# Side-chain replacements in an antibody Fv against a bacterial SCP2 domain-containing protein

Target sequence: MKFTFLLFILYLKLKKASKKNPEFQEYIKKEKTKVLIKTADGKRGRMFIFDNGKFSSVPGGDQKEFDVALVWKDADTAFKVMASEDLNESMEASYDGRVVFEGDTLQALWFTGATTFITGKK

Starting Fv: VH: QVQLVQSGAEVKKPGASVKVSCKASGYTFNYYQIHWVRQAPGQGLEWMGTIFPLFDKPNYAQKFQGRVSMTRDTSTSTVYMELSSLRYEDTAVYYCAREYYDLSKKRFRLNTAALDYWGQGTLVTVSS VL: QSVLTQPASVSGSPGQSITISCTGTSSFDEYKFRVSWYQQHPGKAPKLMIYEVNKRPSGVSSRFSGSKSGNTASLTISGLQAEDEADYYCFSYGSGGKYVFGGGTKLTVL

The predicted pose of the binder on its target:
Amino acid sequence: MKFTFLLFILYLKLKKASKKNPEFQEYIKKEKTKVLIKTADGKRGRMFIFDNGKFSSVPGGDQKEFDVALVWKDADTAFKVMASEDLNESMEASYDGRVVFEGDTLQALWFTGATTFITGKK
Amino acid sequence: QVQLVQSGAEVKKPGASVKVSCKASGYTFNYYQIHWVRQAPGQGLEWMGTIFPLFDKPNYAQKFQGRVSMTRDTSTSTVYMELSSLRYEDTAVYYCAREYYDLSKKRFRLNTAALDYWGQGTLVTVSS
Amino acid sequence: QSVLTQPASVSGSPGQSITISCTGTSSFDEYKFRVSWYQQHPGKAPKLMIYEVNKRPSGVSSRFSGSKSGNTASLTISGLQAEDEADYYCFSYGSGGKYVFGGGTKLTVL
């Protein structure tokens, strides 16, 4: 439940930024990508959709039409890393396999950059 | 071809600051960390810090915390290293270097420590 | 504290093989411990010779190879040549976004 709620909060924060943050609006202005965050078993997840400045999101981990998926080994692991809001911790998770990327890896890095507009900067 | 071109040599007095630039070309600037590494005369390589341009996220060696600033300008594909409160022992050649990642893989590594392209170096001399 | 320790110098004759070691402190996780190796000739920028323990960049001679056992990485140069005379550094990611160089090893070809 914590992971699913965190993804919903992430959606709300990105939606707010898409309407209210000029720098974020410029960041997403020319991007067209579907980013799925999910657990490996497919039971939990959420799609984040960017379409040339428009932002939307669809809950569910079993979606197939993504440009990139961030696949976490399980929900507890995903929650701990994502809730830390620490880029160094996220980088270590990709190194040790707690998260695996499927599809266009550069769009995963781009999405991670998008999330920095709504987290505490360090 | 990947290229890192640094600004020219500087002579500074103790207590001043220096800002060295590193202009990148030939690759997608935002997606690769840039390191700053210095080498005092007759000494080994010393890691100073990084900047990840996509995230605007610096990390500094503890020794330089509070004296160093690493920034980037994505519009010019340029990173900057500024070192303040200069001392005689800061006399060194300062290098920028790009960290390589293989982003084609399903499971890829960041923090590879693979510095595949280096700038030409910038001599900073601290002298009264 | 993450520290990489190298011998100060090594030497060999042309045609021989030599090995330069790089040992990380216990703060390194031996399963995640990976180094890169750099060659530096006087007055020049360092050159990447080996990355991720044993991978060779394009254009680097196959005479250079890397390996590791536990927290000790090794750079091996076979068929030693005069132009191999240089300083060699290991470099690794530590933790918290921070990195460390070894102290360097001067290779002399006699």

The site on this SCP2 domain-containing protein is mostly helical. Target L87, M91, Y95, L106, L109 and W110 offer hydrophobic surface, N88, E92, D96 and T105 offer polar groups, and F101 lies on a neighboring strand. All structures and effects described here are predictions, and none rests on a binding measurement. Antibody residues are labeled heavy or light and numbered sequentially along each chain; unlabeled residues belong to the target.

1. Heavy L54W enlarges a CDR-H2 leucine that rests on target Y27 and L109. The candidate underperforms the starting design in silico. The tryptophan keeps L109 and exchanges Y27 for W110, suggesting that the bulky ring cannot settle where leucine does.

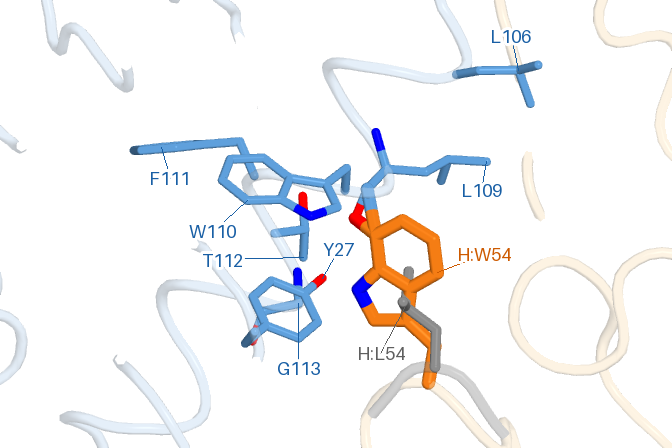
Heavy L54W is shown near target Y27, L109 and W110, with the old side chain gray, the new one orange and target residues blue. These views use one predicted model apiece and draw its polar contacts as dashes; a bond that most other predictions lack is treated as absent in the text.

2. Heavy F55Q replaces a CDR-H2 ring lying against target L87, M91, T112 and G113. The change is predicted to be harmful. Glutamine retains L87, reaches T116 and hydrogen-bonds to T112, but leaves M91 and G113. The bond probably does not repay the lost hydrophobic cover.

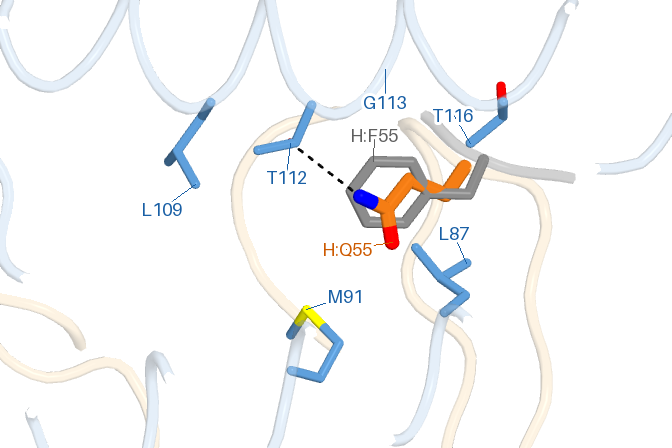
Heavy F55Q is shown with target L87, M91, T112, G113 and T116.

3. Light K32Y alters a CDR-L1 lysine that forms a salt bridge with target D96, leans on Y95 and bonds to it through its own backbone. This candidate outperforms the start in silico and becomes the running best. Tyrosine preserves the Y95 interactions, lies against D96 and hydrogen-bonds to its backbone. Broader contact may be worth more than an exposed charge pair, even though heavy L54 loses Y27 and heavy K106 and R107 lose bonds to the target backbone.

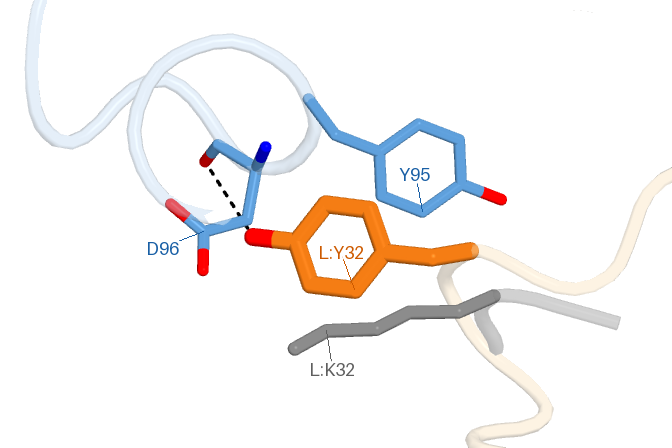
Light K32Y is shown beside target Y95 and D96.

4. Light R34K shortens a CDR-L1 side chain in contact with target Y95. The replacement is predicted to be harmless, with no gain, and is not kept. Lysine also meets Y95, so either long cationic residue appears adequate. Nearby, light Y31 gains contact with D96 while light Y32 loses its hydrogen bonds.

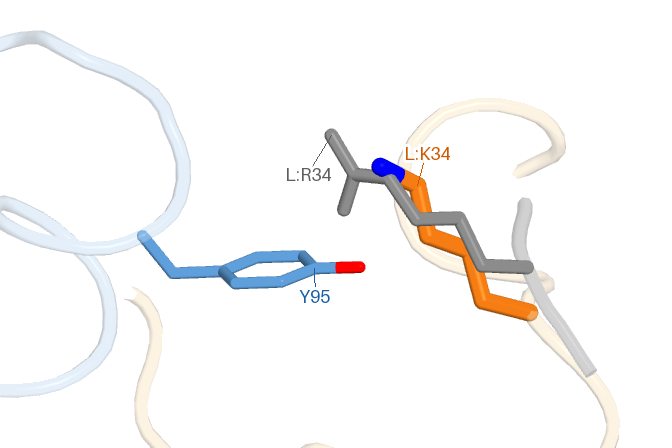
Light R34K is shown beside target Y95.

5. Light Y93R replaces a CDR-L3 tyrosine that both touches and hydrogen-bonds to target E92. In silico, the candidate underperforms the running best by a wide margin. The complex cannot be modelled reliably, so no new contacts can be assigned. Although arginine could in principle pair with glutamate, the ring's shape may matter more.

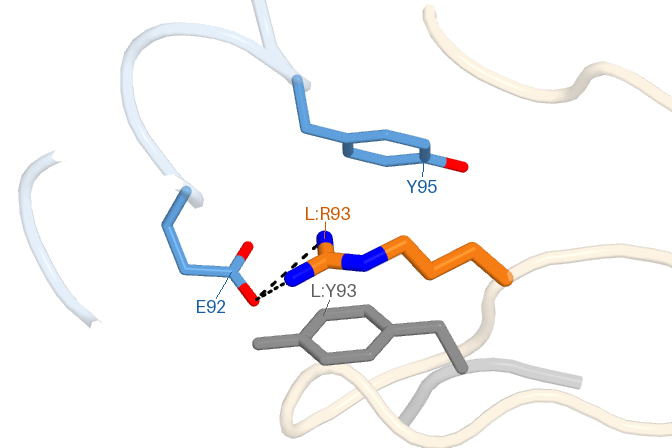
Light Y93R is shown with target E92 and Y95.

6. Heavy R109I / light Y32R / light G97S combines replacements in CDR-H3, CDR-L1 and CDR-L3. Beforehand, heavy R109 lies on target Y95, light Y32 engages Y95 and D96, and light G97 grazes N88 and E92. Together they are predicted to be harmful. Heavy I109 holds Y95, and light S97 has no consistent partner. Light R32 moves to salt bridges with E89 and E92, close to the like charge of R98, while the hydrogen bonds of heavy N59 and light Y93 disappear. This rearrangement may be costly, but no single replacement can be blamed.

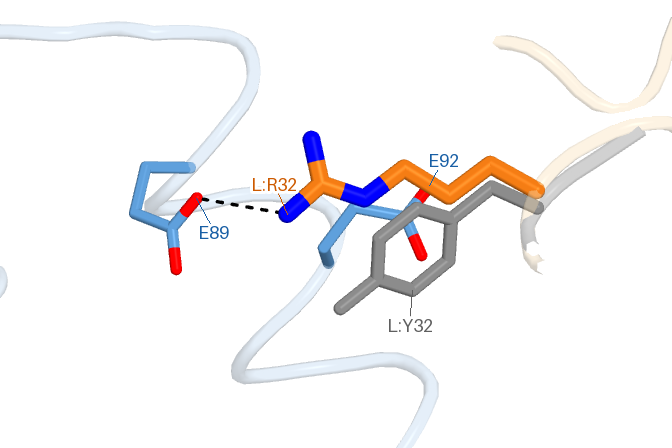
Light Y32R is shown near target E89 and E92, with the old binder superposed on the new pose.

7. Heavy Y31I exchanges a CDR-H1 ring spanning target L106 and L109 for a branched aliphatic group. The prediction is that this is very harmful. Isoleucine reaches only L106, which suggests that hydrophobicity without the ring's length and breadth is insufficient.

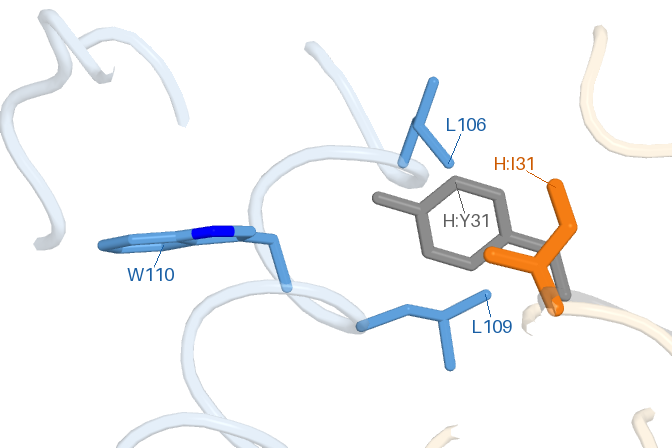
Heavy Y31I is shown with target L106, L109 and W110.

8. Heavy N111F replaces a CDR-H3 asparagine that only brushes target M91, E92 and Y95. Predicted to be helpful, it is carried into the running best. Phenylalanine settles against M91 and S94, plausibly filling nonpolar space that the small amide leaves open.

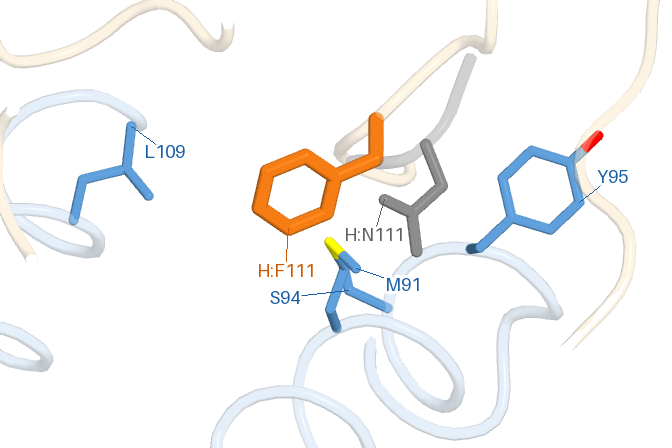
Heavy N111F is shown near target M91, S94 and Y95, with the old binder superposed on the new pose.

9. Heavy F111M substitutes a flexible chain for that ring on target M91 and S94. The candidate performs about equally in silico, and phenylalanine stays. Methionine contacts M91, E92 and Y95, so the position seems to need nonpolar bulk rather than aromaticity.

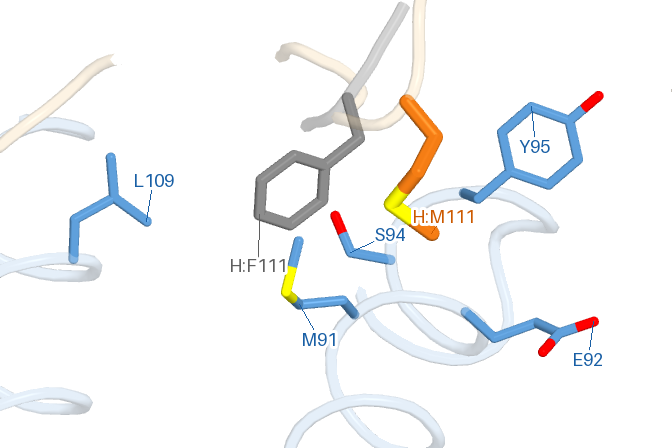
Heavy F111M is shown with target M91, E92, S94 and Y95.

10. Heavy L54F changes the CDR-H2 leucine, which now rests only on target L109. The candidate badly underperforms in silico. Phenylalanine adds W110 and G113, and heavy Y101 gains T105, so lost contacts do not explain the result. Taken with tryptophan, it suggests that rings fit this position poorly.

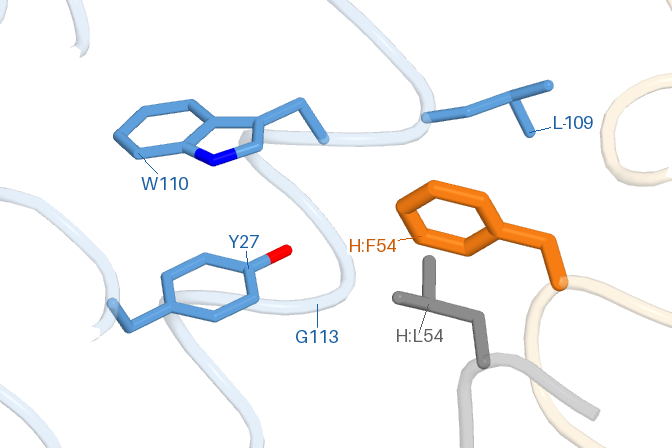
Heavy L54F is shown with target Y27, L109, W110 and G113.

11. Heavy R109I, now alone, replaces an arginine that touches target G97 in the running best. It is predicted to be harmless but no improvement, and arginine remains. Isoleucine lies on Y95 instead. The charge appears dispensable, hinting that the light-chain replacements account for the setback in candidate 6, although the background differs.

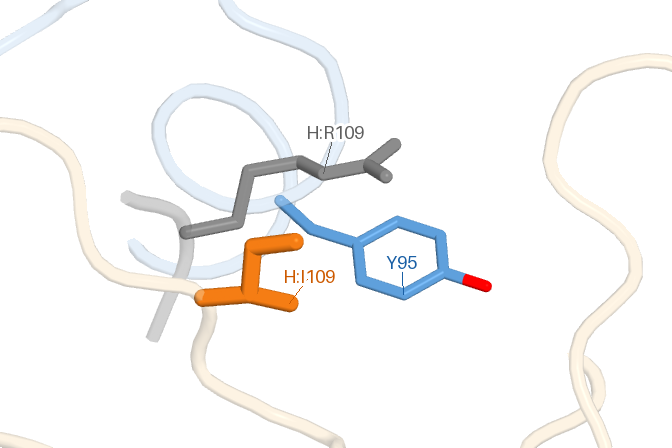
Heavy R109I is shown beside target Y95, with the old binder superposed on the new pose.

12. Heavy Y31S / heavy K57N / light G97A alters the tyrosine on target L106 and L109 and two residues that scarcely reach N88. The combination is predicted to be strongly harmful. Heavy S31 only skims the leucines, heavy N57 meets L87 and hydrogen-bonds to N88, and light A97 remains marginal. Loss of the ring is a plausible cause, given candidate 7, but is not isolated here.

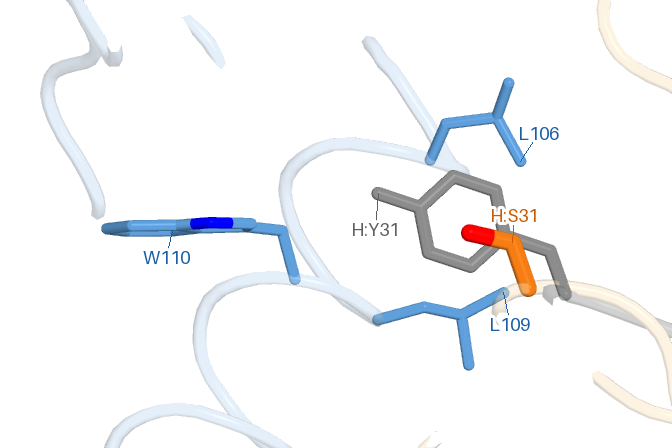
Heavy Y31S is shown with target L106, L109 and W110.

13. Light S95N enlarges a CDR-L3 serine in faint contact with target E92. In silico, the candidate underperforms severely. Asparagine finds no lasting target partner, and the contacts do not account for so large an effect; a disturbed loop conformation is one possibility.

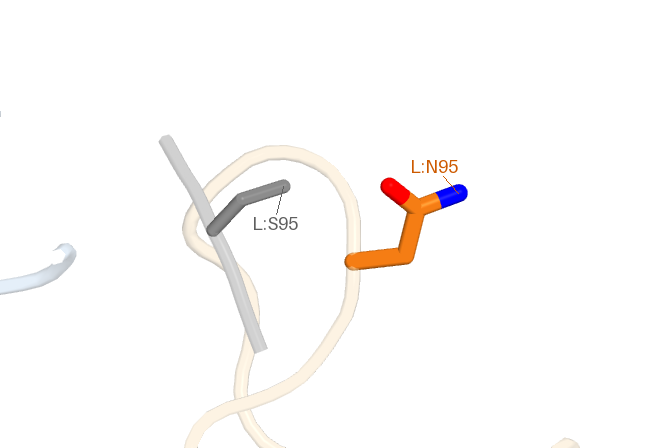
Light S95N is shown with the old binder superposed on the new pose and no target residue near enough to draw.

14. Heavy F108Q replaces a CDR-H3 ring that lies on target F101 and T105, at a position joined to F101 by a main-chain hydrogen bond. The candidate outperforms the running best in silico and takes its place. Glutamine preserves the main-chain bond and adds a hydrogen bond to T105. An amide may suit this threonine better than a ring does.

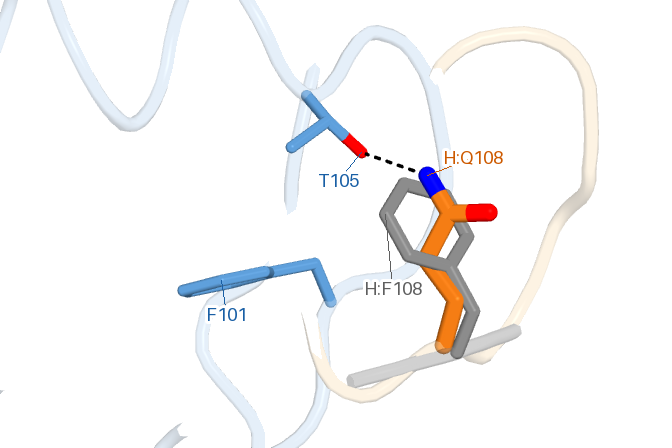
Heavy F108Q is shown with target F101 and T105.

15. Heavy K57L / light N54S / light P57L changes a CDR-H2 lysine that hardly reaches target N88 and two CDR-L2 residues without stable target contacts. The set is predicted to be helpful and is retained. Heavy L57 rests on L87, heavy L103 loses T105, and both light positions stay uninvolved. The leucine pairing is a reasonable explanation, though its contribution cannot be separated from the others.

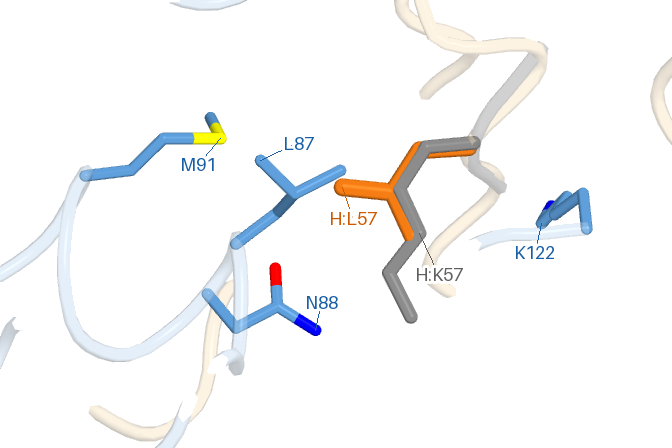
Heavy K57L is shown with target L87, N88, M91 and K122.

Candidate 15 is the best design overall, carrying heavy K57L / F108Q / N111F and light K32Y / N54S / P57L. It far outperforms the start in silico, and its interface is modelled with confidence.

Final Fv: VH: QVQLVQSGAEVKKPGASVKVSCKASGYTFNYYQIHWVRQAPGQGLEWMGTIFPLFDLPNYAQKFQGRVSMTRDTSTSTVYMELSSLRYEDTAVYYCAREYYDLSKKRQRLFTAALDYWGQGTLVTVSS VL: QSVLTQPASVSGSPGQSITISCTGTSSFDEYYFRVSWYQQHPGKAPKLMIYEVSKRLSGVSSRFSGSKSGNTASLTISGLQAEDEADYYCFSYGSGGKYVFGGGTKLTVL

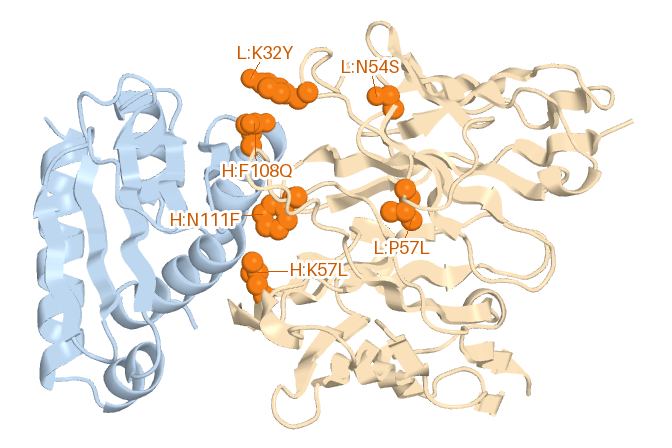
The final complex is shown with the target pale blue, the binder pale orange and side chains that differ from the start as orange spheres.

The predictions favor a binder that covers the target's hydrophobic helical surface with well-fitted side chains. They favor tyrosine at heavy 31 over L106, L109 and W110, leucine at heavy 54 on L109, phenylalanine at heavy 55 by L87 and T112, and phenylalanine or methionine at heavy 111 against M91. Leucine at heavy 57 may add to this cover. Along the polar margins, they favor glutamine at heavy 108 beside F101 and T105, tyrosine at light 32 on D96, and tyrosine at light 93 bonded to E92. Light 34 and heavy 109 tolerate the alternatives tried.

The same predictions argue against smaller residues at heavy 31, rings at heavy 54, glutamine at heavy 55, asparagine at light 95, and trading the light-chain tyrosines at the interface for positive charges merely because the target is acidic there.